Shaping an antibody against an Azospirillum CheW-like protein

A phenylalanine in a loop rich in aspartates is the landmark of this site on a CheW-like domain-containing protein from Azospirillum. It offers our binder, an antibody Fv, an aromatic ring surrounded by negative charge.

The target sequence is: MEAVEGERVAGYLILTDIEGRRHALRASTVLGISEADDFGDECLLQMPGGRLLRVKRSLDEILTWLC

The starting antibody is: VH: EVQLVQSGAEVKKPGSSVKVSCKASGGSFNSKIMSWVRQAPGQGLEWMGAIRVIRDVTNYAQKFQGRVTITADESTSTAYMELSSLRSEDTAVYYCARSESLPSRLDYWGQGTLVTVSS VL: NFMLTQPHSVSESPGKTVTISCTRSSGNIGSDFVQWYQQRPGSAPTTVIYEDNKRASGVPDRFSGSIDSSSNSASLTISGLKTEDEADYYCQSRDSSDSLQVFGGGTKLTVL

Predicted complex (target, then binder):
């Protein structure tokens, strides 16, 4: 049984990137969010160390999950 | 409640243009994606293009590139689709549709506008 | 660019289960969310499934969506069929490379 995207498991937020890889991250490590396309279908999450995660989620939905 | 109300049916001659309007009411207009989808008689749905109103950015299906122009007027909450150089195969019901969450998800649909192209 | 292929028609009796397939011609079906729309005669389409398997508000839980990576397809399953389910059904997905929307050809569901 896989953890559900957008939910917290053991204090981690679960996200799936555009390549289908799963990530468990602390909300506090998300330094910023930028839309990755003109229509807002995808976002880039700015992570520590200059890392970027690209996800198939709108900015508004990600903000809801980070709360 | 979001509602999309389109302009009335039109009869056009080949070679002319048509401009269909779609007035939105209810909901937020600030992150709106307005899409246009047509359906020829007895046929399936065909995506034509979309506009993201706040960014004034458009995207068109290749088939319609050069003939379709999609615009929006924020002050009246109205989107427009203009199709030029009409042919008989452009006879269809034209729908506007609006996304609420993901831009690719067409959550609300207008009632449709029949455009008949006949000689 | 890719196509989404659906059967032209399906039929089944009230109370039974039907599955409508939606096969993607190139690239992976899982690359972008799949939506399903219902269109009754003379009416505009309405959403029944979004994000592959989530039901839109007011849609009965006898409607379900799924993805099968091995066949590169999405499926809409309707259990406990009712005569009111008789409609045309369309799958739709985004092409992530250019943000164009692609509709399947549509499936006419007849409830006998």
């Amino acid at each position: 049984m896989e953890a559900v995207e957008g939910e917290r498991v053991a204090g981690y937020l679960i996200l799936t990137d555009i390549e289908g890889r799963r990530h468990a991250l602390r909300a506090s490590t998300v330094l910023g969010i930028s839309e990755a396309d003109d229509f807002g279908d995808e976002c880039l999450l700015q992570m520590p160390g200059g890392r970027l995660l690209r996800v198939k989620r709108s900015l508004d939905e990600i903000l809801t999950w980070l709360c | 409640e979001v509602q999309l109300v389109q302009s009335g049916a039109e009869v056009k001659k080949p070679g002319s243009s048509v401009k269909v309007s779609c007035k939105a009411s209810g909901g937020s207009f600030n992150s709106k994606i307005m899409s246009w989808v047509r359906q020829a008689p007895g046929q399936g749905l065909e995506w034509m293009g979309a506009i993201r109103v706040i960014r004034d950015v458009t995207n068109y299906a290749q088939k319609f590139q050069g003939r379709v122009t999609i615009t929006a007027d924020e002050s009246t909450s109205t989107a427009y689709m203009e199709l030029s150089s009409l042919r008989s195969e452009d006879t269809a019901v034209y729908y506007c549709a609006r996304s609420e969450s993901l831009p690719s998800r067409l959550d609300y649909w207008g009632q449709g506008t029949l455009v008949t192209v006949s000689s | 660019n890719f196509m989404l292929t659906q059967p032209h028609s399906v039929s089944e009796s009230p109370g039974k289960t039907v599955t409508i397939s939606c096969t993607r011609s190139s690239g992976n079906i899982g690359s972008d969310f799949v939506q399903w729309y219902q269109q009754r005669p003379g009416s505009a389409p309405t959403t029944v499934i979004y994000e592959d398997n989530k039901r839109a508000s007011g849609v009965p839980d006898r409607f379900s969506g799924s993805i099968d990576s091995s066949s590169n397809s999405a499926s809409l399953t309707i259990s406990g069929l009712k005569t009111e389910d008789e409609a045309d059904y369309y799958c739709q997905s985004r092409d992530s490379s250019d943000s164009l929307q692609v509709f399947g050809g549509g499936t006419k569901l007849t409830v006998l």

All structures and binding effects here come from computation, not measurement. Numbering runs sequentially along each chain rather than by an antibody scheme, and antibody residues are labelled heavy or light.

At the start, heavy Ile33, Arg52, Val57, Asn59 and Pro103 surround target Phe39, while light Phe33 rests on target Lys56 and Arg57. Each step is compared with the baseline, the best design so far, and only mutations that improve on it are kept.

Step 1 is heavy p.Ala50Ser, at a CDR-H2 alanine that grazes target Phe39. The mutation is likely a wash. Serine is just as marginal a contact, so its hydroxyl seems to have little to do.

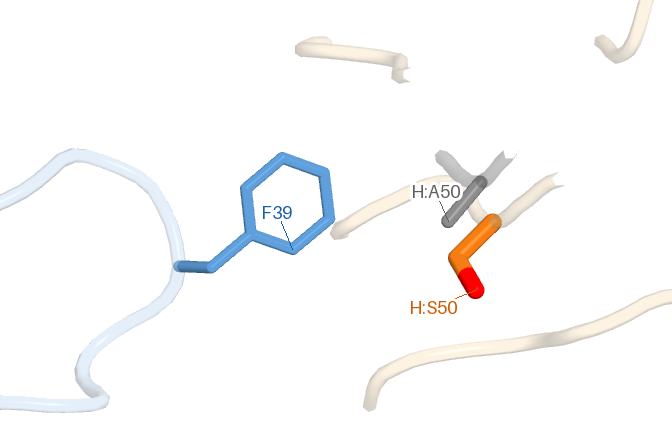
Heavy p.Ala50Ser beside target Phe39, with the old side chain gray, the new one orange and the target blue. Only one of the repeated predictions is pictured each time, with dashes for its possible hydrogen bonds; the description keeps to bonds found in a majority of the models.

Step 2, light p.Arg94Asn, replaces a CDR-L3 arginine that lies against target Asp41 and forms a salt bridge with target Glu42. Think of it as a predicted downgrade to binding. Asparagine hardly reaches target Asp41, and new contacts elsewhere apparently cannot replace a long, positive side chain beside these acids.

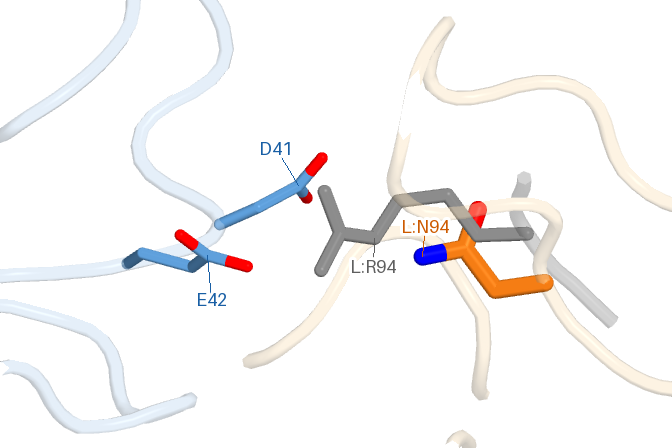
Light p.Arg94Asn with target Asp41 and Glu42.

Step 3, heavy p.Ile51Gln, changes a CDR-H2 residue that only brushes target Phe39. Introducing it leaves predicted affinity about the same. Glutamine stays peripheral too, and salt bridges that appear elsewhere bring no clear benefit.

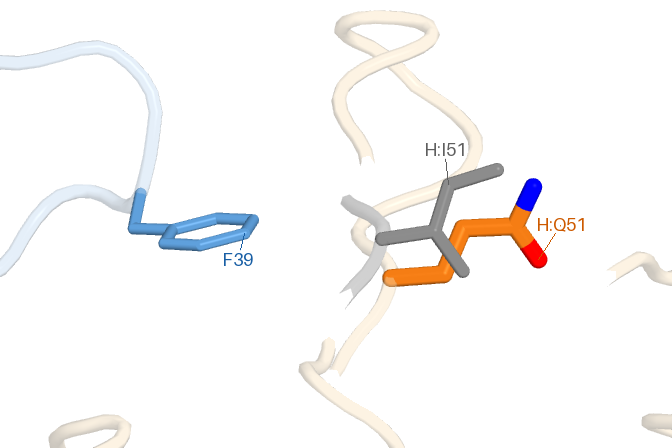
Heavy p.Ile51Gln with target Phe39.

Step 4 is heavy p.Ile51Asp + p.Arg55Asp, both in CDR-H2. The isoleucine skims target Phe39, and the arginine pairs with target Asp38. The combination is likely a setback. Heavy Asp51 stays marginal and heavy Asp55 finds no lasting contact. Reversing the charge beside target Asp38 is the probable cause, though this step cannot separate the mutations.

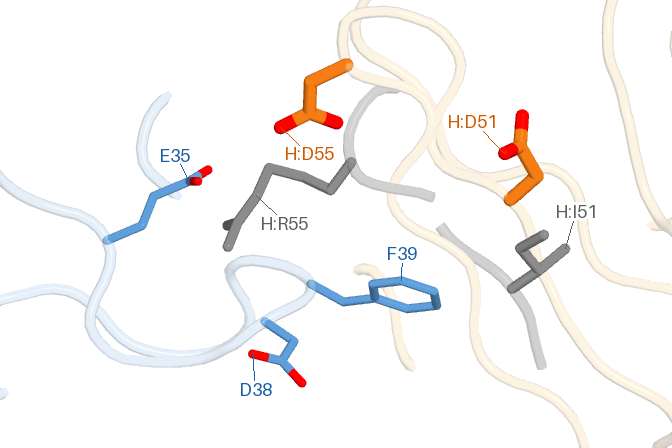
Heavy p.Ile51Asp + p.Arg55Asp with target Glu35, Asp38 and Phe39.

Step 5 is heavy p.Arg52Asp. This CDR-H2 arginine forms a salt bridge with target Glu35, hydrogen-bonds to the backbone of target Asp38 and leans on target Phe39. Think of the mutation as a severe downgrade to predicted binding. The antibody can no longer be placed reliably, plausibly because a short acid both lacks the reach and repels the loop.

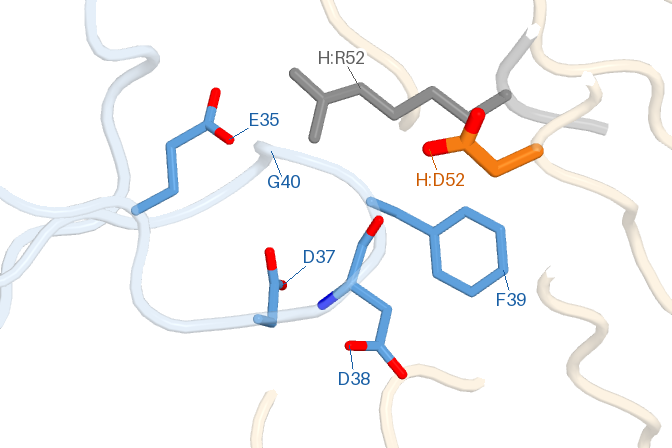
Heavy p.Arg52Asp with target Glu35, Asp38 and Phe39.

Step 6, heavy p.Pro103Gln, replaces a CDR-H3 proline resting on target Phe39, Gly40 and Asp41. Introducing it increases predicted affinity, and it joins the baseline. Glutamine hydrogen-bonds through its backbone to target Asp41, and through its side chain to the backbones of target Asp41 and Lys56. Proline has no hydrogen-bond donor, which may explain the gain. Elsewhere, heavy Lys32 now pairs with target Asp60.

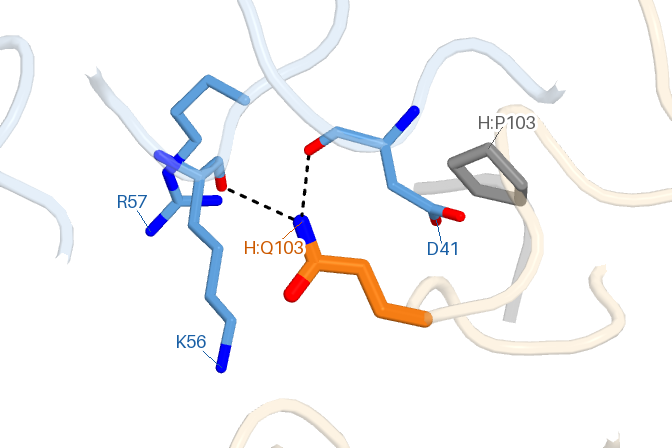
Heavy p.Pro103Gln with target Asp41, Lys56 and Arg57, the old binder overlaid on the new pose.

Step 7 is heavy p.Gln103Asn + light p.Arg94Lys. The glutamine holds target Asp41 and Lys56, and the arginine now bridges to target Asp41 and Glu42. The pair is likely an improvement, and both mutations are kept. Asparagine retains only its backbone bond to target Asp41, and lysine pairs with that same acid. This leaner set of contacts does not explain the gain, and neither mutation can claim it alone.

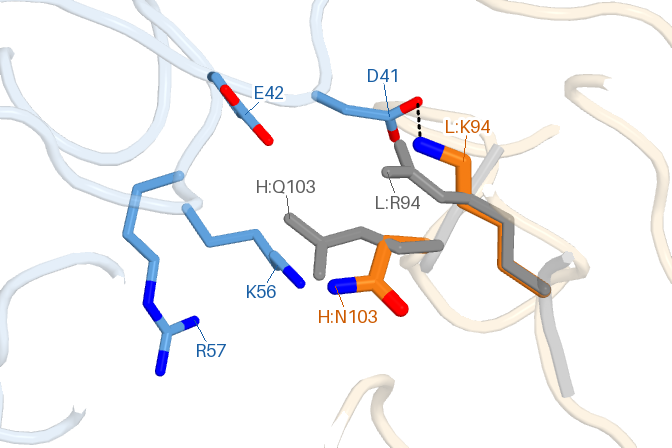
Heavy p.Gln103Asn + light p.Arg94Lys with target Asp41, Glu42 and Lys56.

Step 8, heavy p.Ser31Leu + p.Arg52Leu, changes a CDR-H1 serine at the edge of target Asp60 and the arginine holding target Glu35, Asp38 and Phe39. Think of it as a major predicted downgrade. No dependable arrangement of the complex emerges. Given step 5, suspicion falls on losing the arginine, whose charge and hydrogen bonds leucine cannot supply.

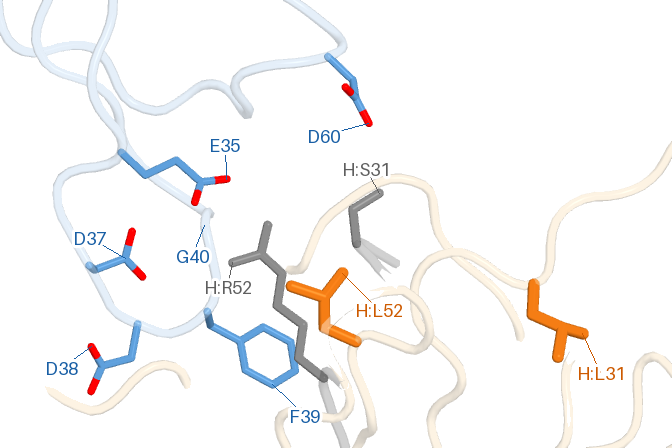
Heavy p.Ser31Leu + p.Arg52Leu with target Glu35, Asp38, Phe39 and Asp60.

Step 9 makes heavy p.Arg55Asp alone, removing the arginine that lies along target Asp38 and pairs with it. Introducing it sharply decreases predicted affinity. Aspartate scarcely meets target Asp38, and heavy Ser101 and Asn103 lose their hydrogen bonds to target Asp41. Repulsion here probably unsettles the wider interface.

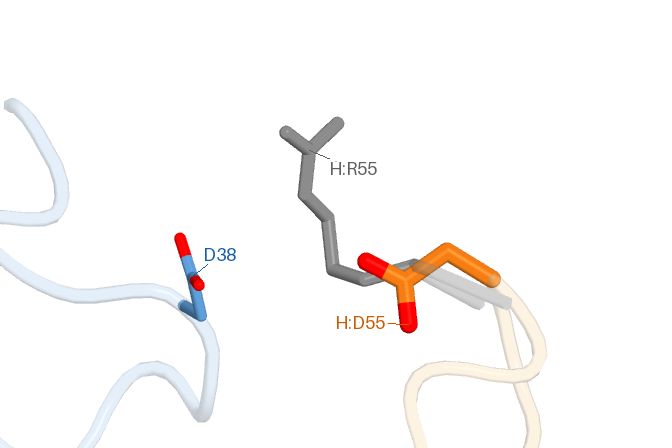
Heavy p.Arg55Asp with target Asp38, the old binder overlaid on the new pose.

Step 10, heavy p.Arg55Trp, replaces the same partner of target Asp38. It is likely a setback. Tryptophan makes only glancing contact with target Glu35 and Asp38, suggesting that bulk is no substitute for positive charge.

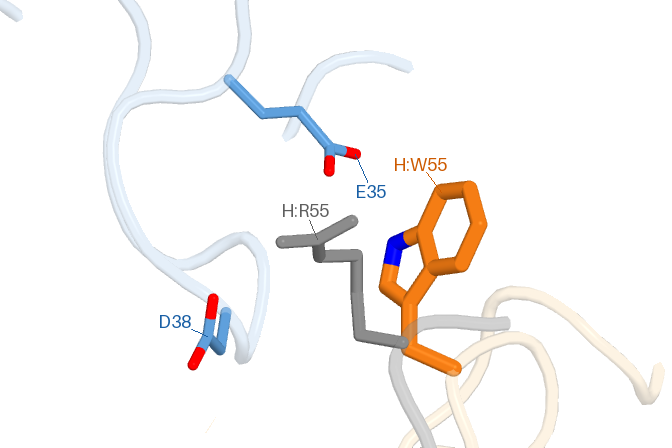
Heavy p.Arg55Trp with target Glu35 and Asp38.

Step 11 is heavy p.Asn103Asp, where the asparagine's backbone bonds to target Asp41. Think of it as a downgrade to modelled binding. Aspartate keeps that bond and adds a salt bridge to target Lys56, so the contacts do not account for the loss. Another negative charge near target Asp41 may cost more than the bridge returns.

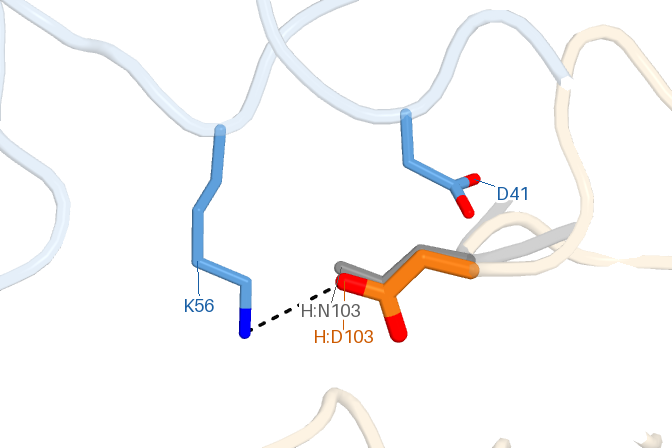
Heavy p.Asn103Asp with target Asp41 and Lys56.

Step 12 is heavy p.Ser101Leu + p.Leu102Ile, in CDR-H3. The serine hydrogen-bonds to target Asp41, while the leucine sits against target Phe39 and offers its backbone to target Asp41. Introducing the pair greatly decreases predicted affinity. The resulting pose is too uncertain to read. A lost hydroxyl, added bulk or branching near the backbone could each disturb the loop's fit.

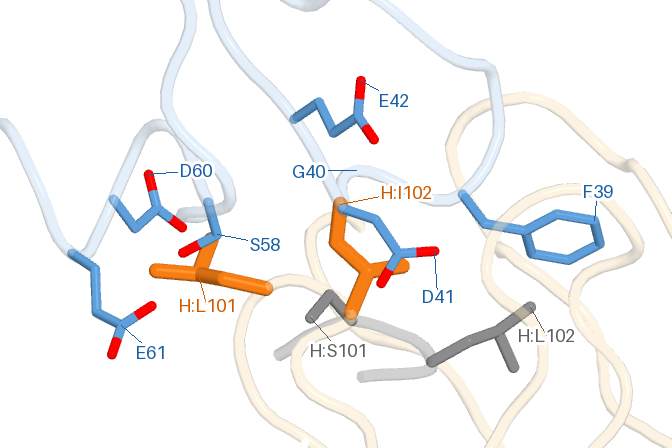
Heavy p.Ser101Leu + p.Leu102Ile with target Phe39, Asp41 and Ser58, the variant overlaid on the earlier pose.

Step 13, heavy p.Arg55Asn + p.Val57Arg, changes the arginine paired with target Asp38 and a CDR-H2 valine touching target Asp38 and Phe39. It is likely a setback. Heavy Arg57 takes over the salt bridge and heavy Asn55 bonds to the backbone of target Asp38, but heavy Lys32 loses target Asp60. The placement of the charge seems to matter as well as its presence.

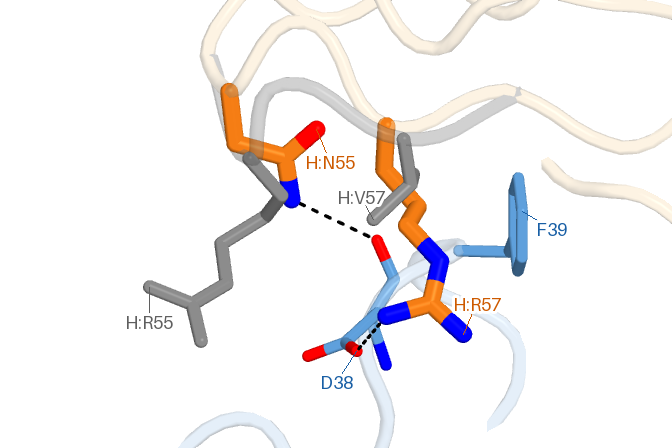
Heavy p.Arg55Asn + p.Val57Arg with target Asp38 and Phe39.

Step 14, heavy p.Leu102Tyr, replaces the leucine that contacts target Phe39 and Asp41. Think of it as a predicted downgrade. Tyrosine keeps both contacts, but heavy Ile33 comes away from target Phe39, and heavy Arg55 and Val57 no longer fit closely against target Asp38. The larger ring may wedge these neighbours away.

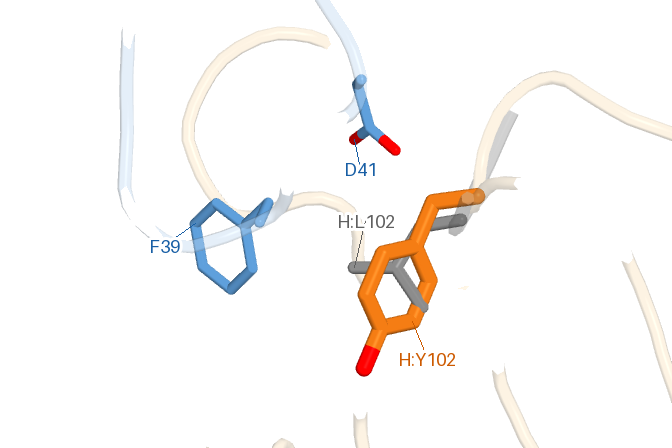
Heavy p.Leu102Tyr with target Phe39 and Asp41.

Step 15, heavy p.Arg52Asn, returns to the arginine spanning target Glu35, Asp38 and Phe39. Introducing it lowers computed affinity steeply. Asparagine preserves the bond to the backbone of target Asp38 and the contact with target Phe39, but not the salt bridge to target Glu35. That points to the charge pair as a major contribution.

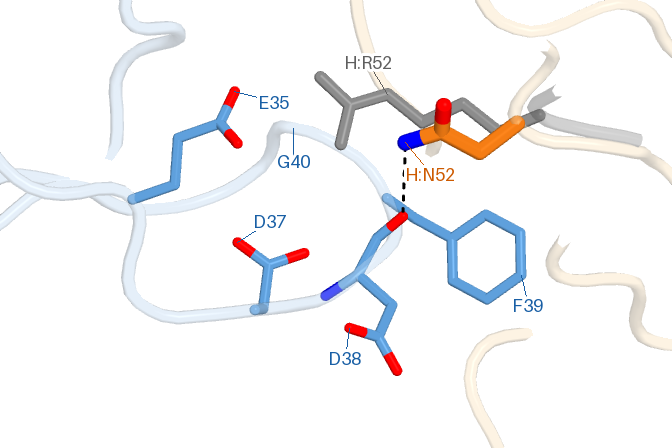
Heavy p.Arg52Asn with target Glu35, Asp38 and Phe39.

Step 16, heavy p.Leu102Asn, puts a polar side chain where leucine meets target Phe39 and Asp41. It is likely a serious setback. Asparagine loses both partners and merely skirts target Arg57 and Glu61. Together with the tyrosine result, this suggests that both leucine's hydrophobicity and its size help seat the loop.

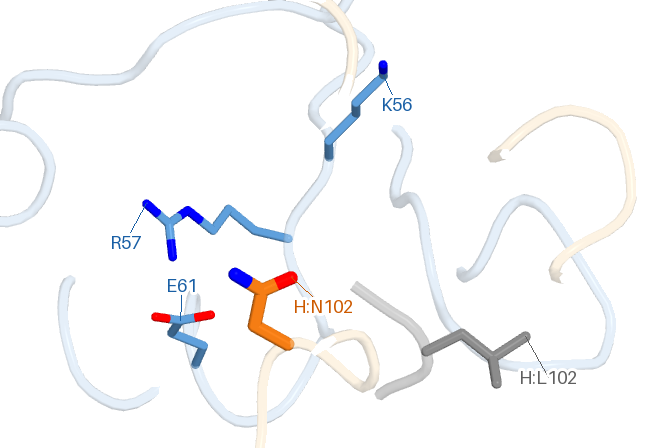
Heavy p.Leu102Asn with target Lys56, Arg57 and Glu61, the old binder overlaid on the new pose.

Step 17 is heavy p.Arg52His, again at the arginine engaging target Glu35, Asp38 and Phe39. Think of it as a downgrade to expected binding. Histidine keeps only the contact with target Phe39. Heavy Arg55 picks up target Glu35 and the backbone of target Asp38, which may be why the loss is milder than with the other replacements here.

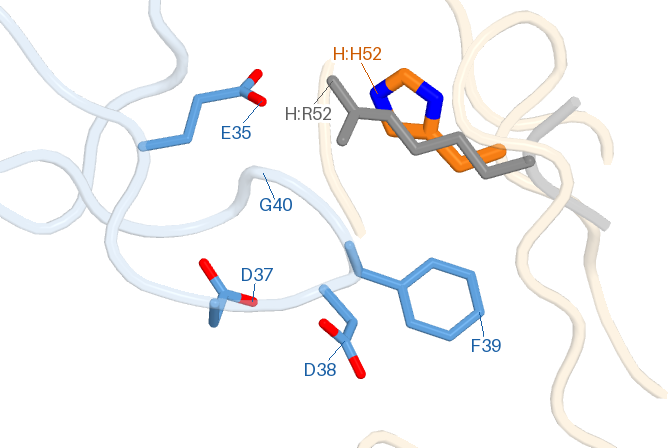
Heavy p.Arg52His with target Glu35, Asp38 and Phe39.

Step 18, heavy p.Ser101Thr, adds a methyl group to the serine that hydrogen-bonds to target Asp41. Introducing it increases predicted affinity, and it enters the baseline. Threonine nestles against target Asp41 and Ser58, although it and heavy Asn103 no longer hydrogen-bond to that aspartate. Heavy Glu100 gains a hydrogen bond to target Ser58, and heavy Arg52 gains one to the backbone of target Phe39. A closer fit plausibly outweighs the lost bonds.

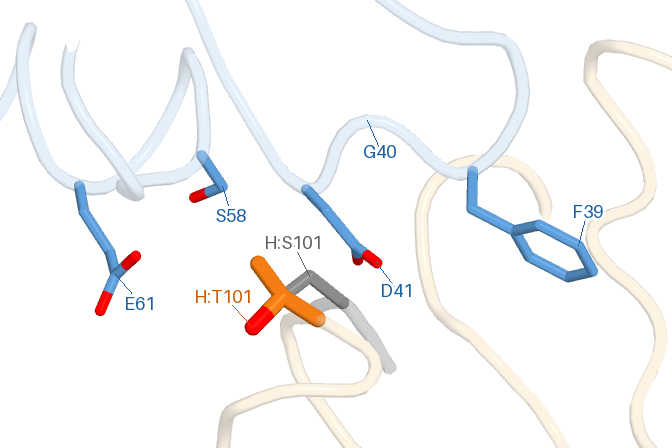
Heavy p.Ser101Thr with target Phe39, Asp41 and Ser58.

The best design overall carries heavy p.Ser101Thr + heavy p.Pro103Asn + light p.Arg94Lys. It is predicted to bind far better than the starting antibody, with a confidently modelled interface.

Its sequence is: VH: EVQLVQSGAEVKKPGSSVKVSCKASGGSFNSKIMSWVRQAPGQGLEWMGAIRVIRDVTNYAQKFQGRVTITADESTSTAYMELSSLRSEDTAVYYCARSETLNSRLDYWGQGTLVTVSS VL: NFMLTQPHSVSESPGKTVTISCTRSSGNIGSDFVQWYQQRPGSAPTTVIYEDNKRASGVPDRFSGSIDSSSNSASLTISGLKTEDEADYYCQSKDSSDSLQVFGGGTKLTVL

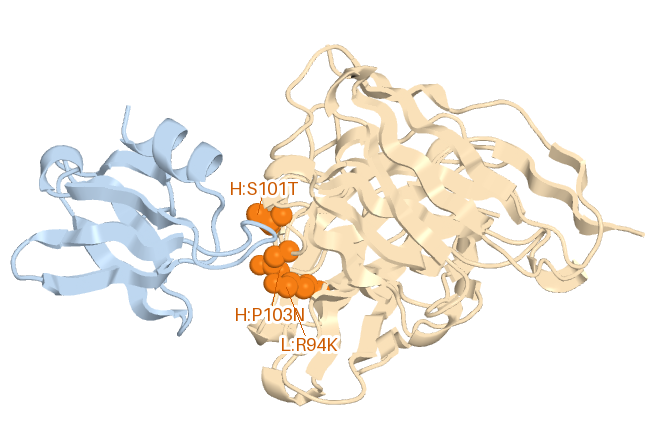
The whole final complex, with the target pale blue, the binder pale orange and side chains that differ from the start as orange spheres.

The predictions favor a binder that encloses target Phe39 and meets the surrounding acids with well-placed positive charges. That means arginine at heavy 52 for target Glu35 and the loop backbone, arginine at heavy 55 for target Asp38, and a positive side chain at light 94 for target Asp41. Leucine at heavy 102 suits the aromatic ring, alongside heavy Ile33, Val57 and Asn59. On either side of that leucine, the predictions prefer threonine at heavy 101 and a neutral amide at heavy 103. Heavy Lys32, light Asp32 and light Glu51 add salt bridges to target Asp60, Lys56 and Arg57 respectively, though no step tests them.

The changes to avoid are acids facing the acidic loop, neutral replacements for the positive residues that hold it, and a polar or bulky aromatic side chain at heavy 102. The single mutations tried at heavy 50 and 51, on the fringe of the site, make little predicted difference.